Scientist: How does a nanobody grip a surface where exposed hydrophobic side chains lie among lysines and polar groups? That is the problem at this site on the cell envelope integrity TolA C-terminal domain-containing protein from Escherichia coli.

The target is: MKKKITIALMLIGVALSANAKSNYETYRCNDNNCKKDQYLGKVRKEIQKHIEKENTKRYKGRICEFKINLEMDGKINGIRNIKGDYELCNMVVKATKNIKVDAPTKEQYEEFKNLNIYYRP

The starting nanobody is: EVQLVESGGGLVQPGGSLTLSCAASGFDFGPFELAWYRQAPGKKRELVAGISSDGDANYMDSVKGRFTISRDNAKNSVYLQMNSLRAEDTAVYYCAAIKFTEVSANMYWGQGTLVTVSS

Predicted complex (target, then binder):
């Protein structure tokens, strides 16, 4: 069981590594680092859902890297510091304008307001 | 008049190095995302490297570790240091300045500079 998966996961199509859930039988998320990892996973999943509402297969092999604009109420109002393929990144900008996640705690906000996302379809 | 001008291309042997430069006139690079693209004969133009307005860079896997993108906003210029060049790096290299908006991306392209890597 992975106690902490630092983002060693390269999000190919923003899919997370799939592992058997049975390995979590005794694991509980009861400390601040674990809760931050769970929140990060929710943010990434929601971003992936929005990007992949459009067919991304035509962008296979391209990359877009950016930082999110996370607000204290859980709104993600676009992205900043964008670098990558022009066509893919343009689609990502449009897809990330109005995303809502659960509101972060103050500690989560301070850490994740500068979150860098690497997207490869 | 808005203009991007690349320079520094040429003929180089495999394993050699080149530095490409791109200077902007008629606008300020500062708020733009900058990139180098390349196009080999008969192939689509592809991203090589990008650099954000705050200086963070990313690279396609085929050039990572060999190429370095940098920017100098005071000189309104972007650079590509190319080391350990290979035959497959032969292409016309274009610099681009991109400003993403909610509606579209505004994009300026240079004229291109040819890099030939041959033994």
């Amino acid at each position: 069981m992975k106690k902490k998966i630092t983002i060693a996961l390269m999000l190919i199509g923003v899919a997370l590594s799939a592992n058997a859930k049975s390995n979590y039988e005794t694991y509980r998320c009861n400390d601040n680092n674990c809760k931050k990892d769970q929140y990060l996973g929710k943010v990434r999943k929601e971003i992936q859902k929005h990007i992949e509402k459009e067919n991304t297969k035509r962008y296979k092999g391209r990359i877009c890297e950016f930082k999110i604009n996370l607000e204290m109420d859980g709104k993600i109002n676009g992205i900043r510091n964008i670098k990558g393929d022009y066509e893919l990144c343009n689609m990502v900008v449009k897809a990330t304008k109005n995303i809502k996640v659960d509101a972060p705690t103050k500690e989560q906000y301070e850490e994740f307001k500068n979150l860098n996302i690497y997207y490869r379809p | 008049e808005v203009q991007l001008v690349e320079s520094g291309g040429g003929l180089v042997q495999p394993g050699g190095s080149l530095t490409l430069s791109c200077a902007a006139s008629g606008f300020d690079f500062g708020p733009f995302e900058l990139a180098w693209y390349r196009q080999a004969p008969g192939k689509k133009r592809e991203l090589v490297a990008g650099i954000s307005s705050d200086g963070d860079a990313n690279y396609m896997d085929s050039v990572k570790g060999r190429f370095t993108i940098s920017r100098d906003n005071a000189k309104n210029s972007v650079y590509l240091q190319m080391n350990s060049l290979r035959a497959e790096d032969t292409a016309v290299y274009y610099c681009a300045a991109i400003k993403f908006t909610e509606v579209s991306a505004n994009m300026y392209w240079g004229q291109g500079t040819l890099v030939t890597v041959s033994s």

Colleague: Every structure and outcome here is computed, not measured. Numbering runs sequentially along each chain, without an antibody scheme. Initially, the binder's CDR3 sets Phe100 against target Ile82, Tyr86, Cys89, Asn90 and Val93. CDR2 meets target Asn81 and Lys83, while the framework reaches target Ile63, Tyr86 and Arg120. Each variant is compared with the reference, the best design so far.

Scientist: What happens with aspartate in place of Ser52 and tyrosine in place of Glu102 in the binder?

Colleague: The variant ranks far worse. In the starting design, Ser52 in CDR2 rests against target Asn81, and Glu102 in CDR3 against target Lys97. No reliable pose emerges for the variant. Removing an acid beside a lysine may hurt, but the mutations' effects cannot be separated.

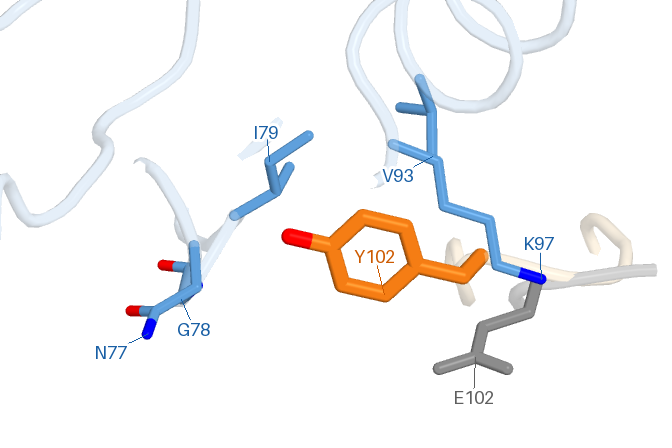
Tyrosine in place of Glu102 near target Val93 and Lys97, with the old side chain gray, the new one orange and target residues blue. Here and below, any dashes link polar atoms that lie close in one sampled model; some don't hold up in repeat predictions, and the text doesn't count them.

Scientist: And serine in place of Gly30, with proline in place of Ala57?

Colleague: This ranks better and becomes the reference. Position 30 in CDR1 has no stable target contact either way, and position 57 in CDR2 only grazes target Lys83 before and after. The contacts don't explain the gain, though both mutations could restrict loop flexibility.

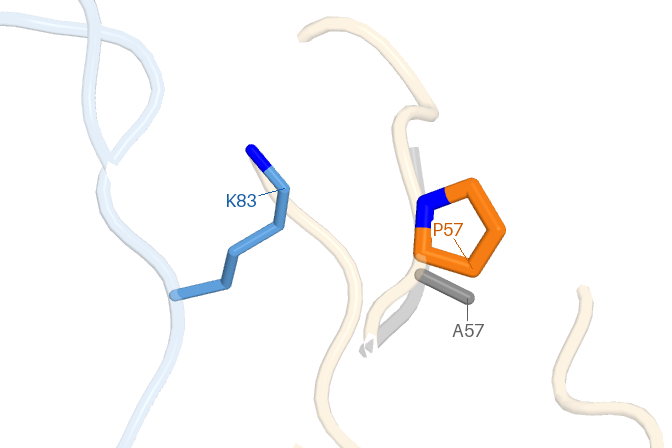
Proline in place of Ala57, with target Lys83.

Scientist: What about tyrosine in place of Glu102 with asparagine in place of Met107?

Colleague: It underperforms badly in silico. The reference's Glu102 forms a salt bridge with target Lys97, and Met107, also in CDR3, leans on target Tyr86. The variant cannot be placed with confidence, so lost charge pairing and hydrophobic packing are only plausible causes.

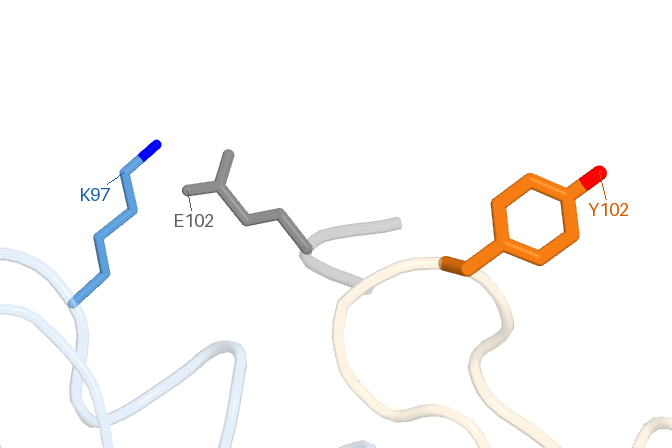
Tyrosine in place of Glu102, overlaid on the reference pose beside target Lys97.

Scientist: Suppose we have aspartate in place of Glu33 and tyrosine in place of Asn58.

Colleague: That pair ranks much worse. Glu33 in CDR1 lies against target Ile82. Asn58 in CDR2 hydrogen-bonds to target Glu65 and the backbone of target Lys83, a job suited to a small amide that both donates and accepts. A shorter acid and a bulky ring may fit poorly, but there is no dependable pose to check.

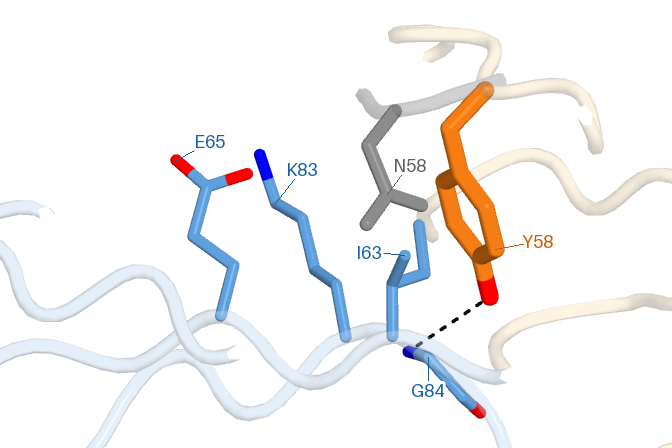
Tyrosine in place of Asn58, with target Ile63, Glu65, Lys83 and Gly84.

Scientist: How does aspartate in place of Ser52 fare with glycine in place of Ser104?

Colleague: It outperforms the reference in silico, and both mutations carry forward. Asp52 keeps serine's contact with target Asn81 and adds packing and a salt bridge with target Lys83. Position 104 in CDR3 still only brushes target Asn90 and Lys94. The new charge pair plausibly outweighs losses elsewhere, including binder Val103's backbone hydrogen bond to target Lys94, although glycine may contribute. This also casts suspicion on Tyr102 in the first variant.

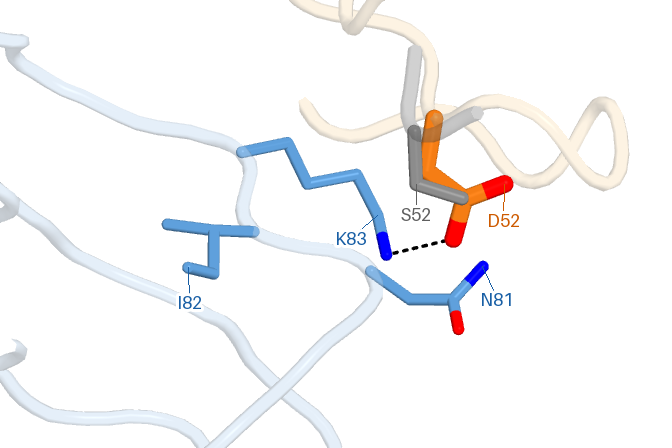
Aspartate in place of Ser52, with target Asn81, Ile82 and Lys83.

Scientist: What of phenylalanine in place of Asn58 and aspartate in place of Val103?

Colleague: Together they rank far worse. Phe58 lies against target Ile63, Lys83 and Gly84 but loses asparagine's hydrogen bonds. In CDR3, Val103 skims target Lys94, whereas Asp103 finds no lasting partner. Packing seems a poor substitute for the polar bonds, though either mutation could be responsible.

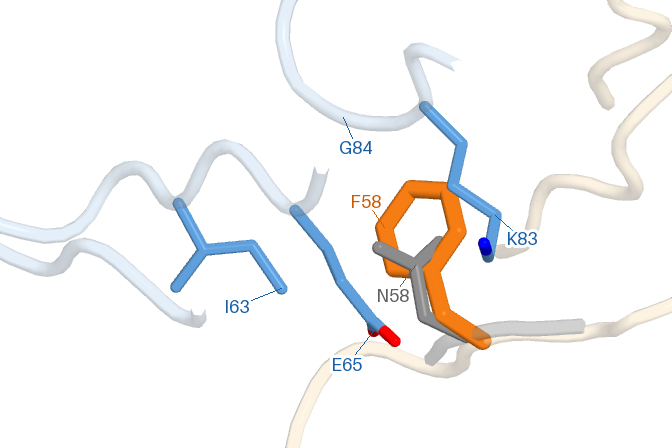
Phenylalanine in place of Asn58, with target Ile63, Glu65, Lys83 and Gly84.

Scientist: And alanine in place of Ile98, with tyrosine in place of Phe100?

Colleague: The variant ranks better and takes over as the reference. Position 98 in CDR3 makes no persistent target contact in either form. Tyr100 keeps an aromatic ring against target Ile82, Cys89, Asn90 and Val93, but no longer against target Tyr86. No hydrogen bond appears for its hydroxyl, so the contacts leave the gain unexplained.

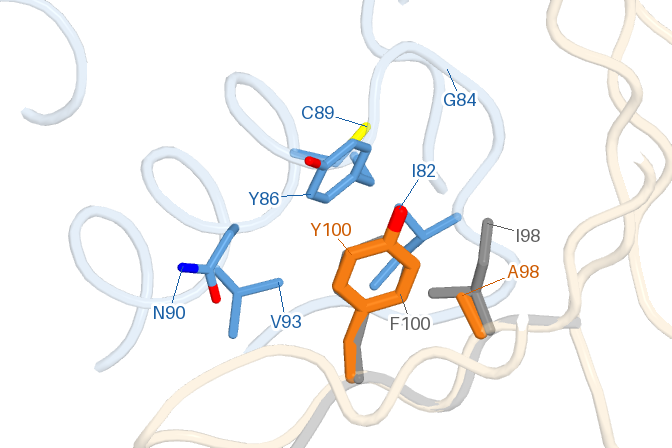
Tyrosine in place of Phe100 and alanine in place of Ile98, with target Ile82, Tyr86, Cys89, Asn90 and Val93.

Scientist: What follows from glutamine in place of Asp52 and arginine in place of Tyr100?

Colleague: The design underperforms by a wide margin in silico, with no trustworthy pose. Neutral glutamine cannot keep the salt bridge to target Lys83, and arginine would bring charge to the largely hydrophobic patch beneath the ring. Either could be costly.

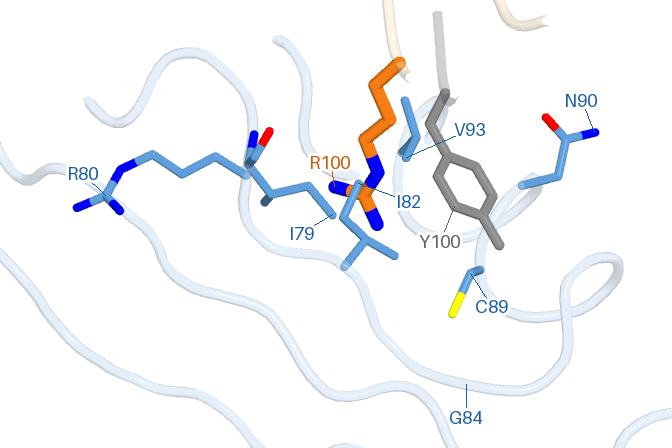
Arginine in place of Tyr100, overlaid on the reference pose with target Ile82, Cys89, Asn90 and Val93.

Scientist: Consider threonine in place of Ser53 and arginine in place of Met107.

Colleague: That ranks far worse. Position 53 in CDR2 stays at the fringe of target Asn81. Arg107 meets target Tyr86 as methionine does, but the binder's framework residues Tyr37 and Trp109 lose their packing on that ring, while Ala98 and Ala105 gain it. Arginine may disturb the aromatic cluster.

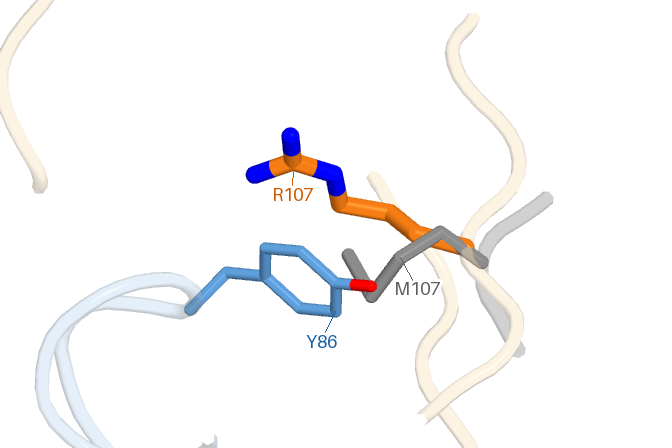
Arginine in place of Met107, with target Tyr86.

Scientist: How about glutamine in place of Asp54 and tryptophan in place of Asn58?

Colleague: In silico, it greatly underperforms. Asp54 in CDR2 hydrogen-bonds to target Asn81, while Gln54 has no stable contact. Trp58 rests on target Lys83 and Gly84 without asparagine's hydrogen bonds. The binder shifts, perhaps to accommodate the ring, gaining contacts with target Tyr86 while its Leu47 leaves target Ile63.

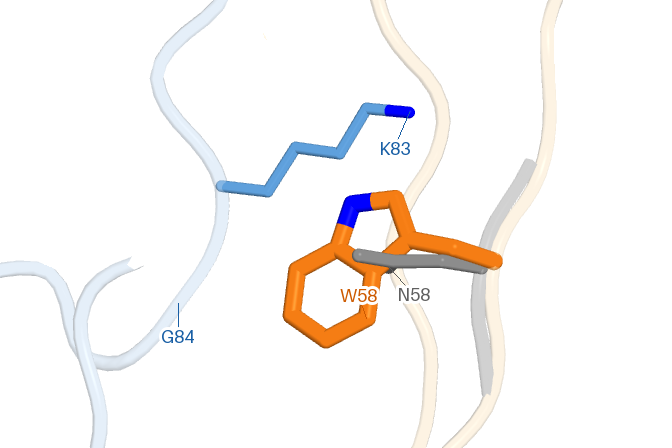
Tryptophan in place of Asn58 near target Lys83 and Gly84, with the old binder overlaid on the new pose.

Scientist: And histidine in place of Glu102, with tyrosine in place of Met107?

Colleague: This one ranks much worse. Both positions keep their packing, His102 adds a backbone hydrogen bond to target Lys97, and Tyr107 bonds to the backbone of target Tyr86. However, binder Ala105 loses its backbone bond to target Asn90, and the negative charge near the lysine is gone. Those losses may matter more than the added bonds.

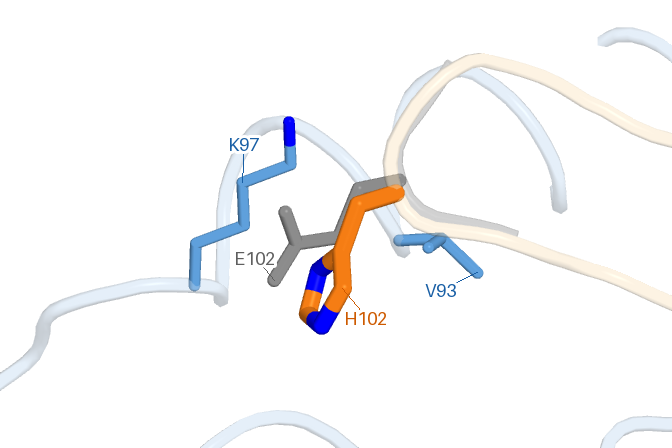
Histidine in place of Glu102, with target Val93 and Lys97.

Scientist: What does alanine in place of Asp52 do alongside tyrosine in place of Asn58?

Colleague: The pair underperforms heavily in silico. Ala52 loses hold of target Asn81 and Lys83, although binder Asp56 takes over the salt bridge. Tyr58 hydrogen-bonds to the backbone of target Gly84 instead of asparagine's partners, and binder Asp61 loses its salt bridge to target Arg120. The replacement contacts apparently fail to compensate.

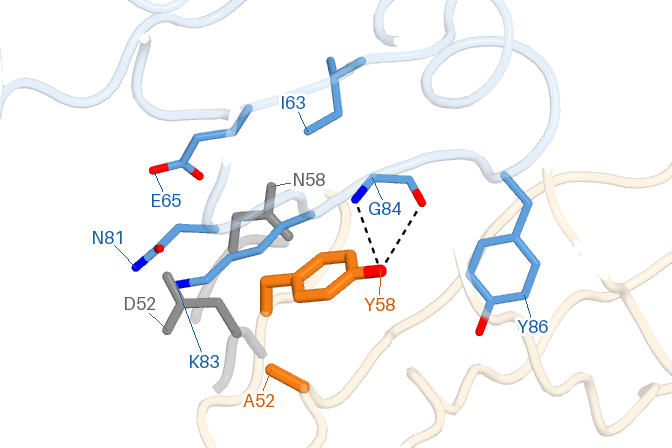
Tyrosine in place of Asn58 and alanine in place of Asp52, with target Glu65, Asn81, Lys83 and Gly84.

Scientist: And tyrosine in place of Asn58 with phenylalanine in place of Tyr100?

Colleague: It ranks far worse. Phe100 regains target Tyr86 but leaves target Val93, while Tyr58 again trades asparagine's bonds for one to target Gly84. The pose shifts, with contact changes like those seen with Trp58. Since earlier references accommodate Phe100, position 58 is the likelier cause.

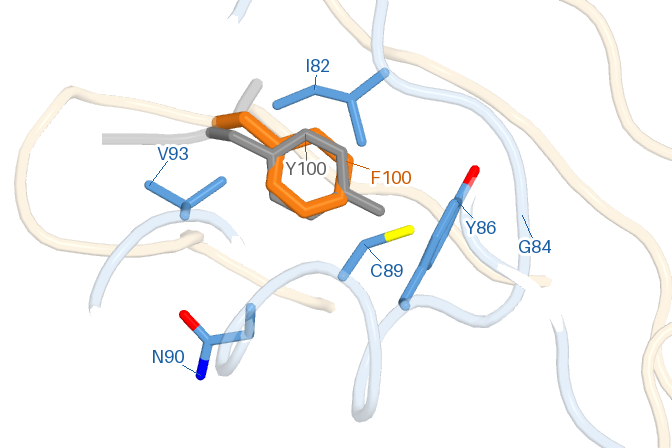
Phenylalanine in place of Tyr100, with target Ile82, Tyr86, Cys89, Asn90 and Val93.

Scientist: What about phenylalanine in place of Ile51 and glycine in place of Asp52?

Colleague: Against the reference, this ranks much worse. Ile51 in CDR2 hardly reaches target Lys83, whereas Asp52 pairs with it. Glycine removes that charge and phenylalanine might crowd the loop, but the variant's placement is too uncertain to tell.

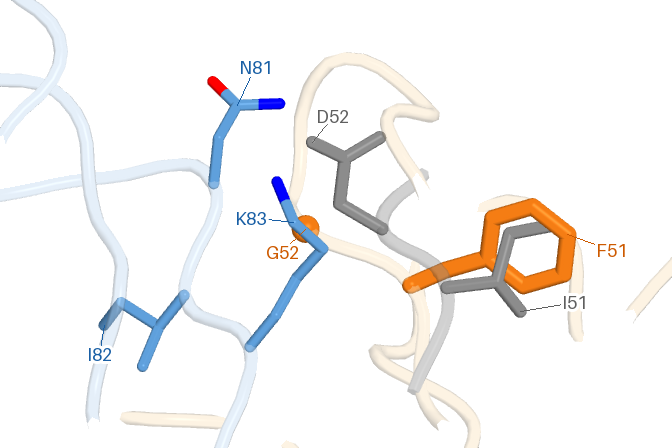
Glycine in place of Asp52 and phenylalanine in place of Ile51, overlaid on the reference pose with target Asn81, Ile82 and Lys83.

Scientist: Suppose there is glutamine in place of both Glu33 and Asp56.

Colleague: The variant underperforms severely in silico. In the reference, Glu33 lies against target Asn81 and Ile82, and Asp56 in CDR2 grazes target Lys67 and Lys83. No convincing pose results. Removing both acids may weaken the expected attraction to this lysine-rich surface.

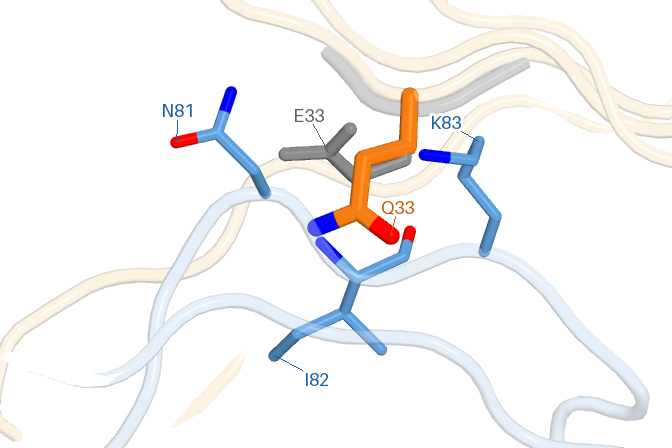
Glutamine in place of Glu33, overlaid on the reference pose with target Asn81, Ile82 and Lys83.

Scientist: And leucine in place of Ile51, with serine in place of Asp54?

Colleague: That ranks far worse, and its pose is unresolved. Ile51 has only a glancing contact with target Lys83, but Asp54 hydrogen-bonds to target Asn81. Shorter, uncharged serine may miss that bond, though leucine could also alter the loop.

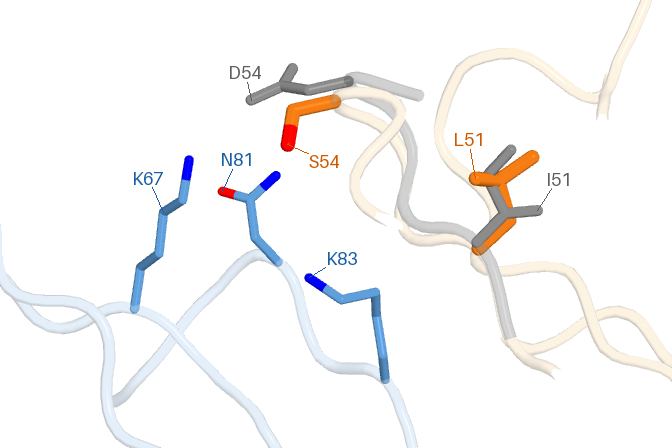
Serine in place of Asp54 and leucine in place of Ile51, overlaid on the reference pose with target Lys67, Asn81 and Lys83.

Scientist: Which design comes out best overall?

Colleague: The one carrying Ser30, Asp52, Pro57, Ala98, Tyr100 and Gly104. It ranks far better than the start, and its interface is predicted with confidence.

Its sequence is: EVQLVESGGGLVQPGGSLTLSCAASGFDFSPFELAWYRQAPGKKRELVAGIDSDGDPNYMDSVKGRFTISRDNAKNSVYLQMNSLRAEDTAVYYCAAAKYTEVGANMYWGQGTLVTVSS

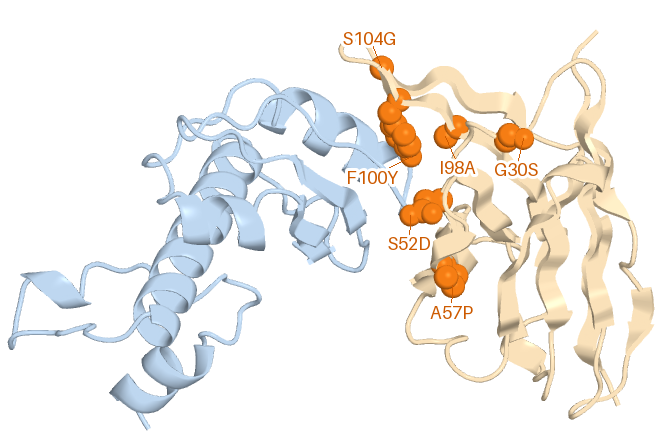
The final complex, with the target pale blue, the binder pale orange and side chains that differ from the start as orange spheres.

Scientist: So what does this target want from a binder?

Colleague: The predictions favor compact polar side chains in CDR2: Asp52 pairing with target Lys83, Asp54 bonding to target Asn81, and Asn58 bridging target Glu65 and the Lys83 backbone. They also favor an aromatic ring at binder position 100 over target Ile82 and Val93, Glu102 beside target Lys97, and Met107 with Tyr37 and Trp109 around target Tyr86. The framework's Leu47 and Met60 cover target Ile63 and its Asp61 pairs with target Arg120, though no variant changes them.

Because the mutations come in pairs, individual preferences remain inferences. Still, the predictions argue against putting rings at binder position 58, replacing Met107 with asparagine, arginine or tyrosine, and removing the acids that face this lysine-rich site.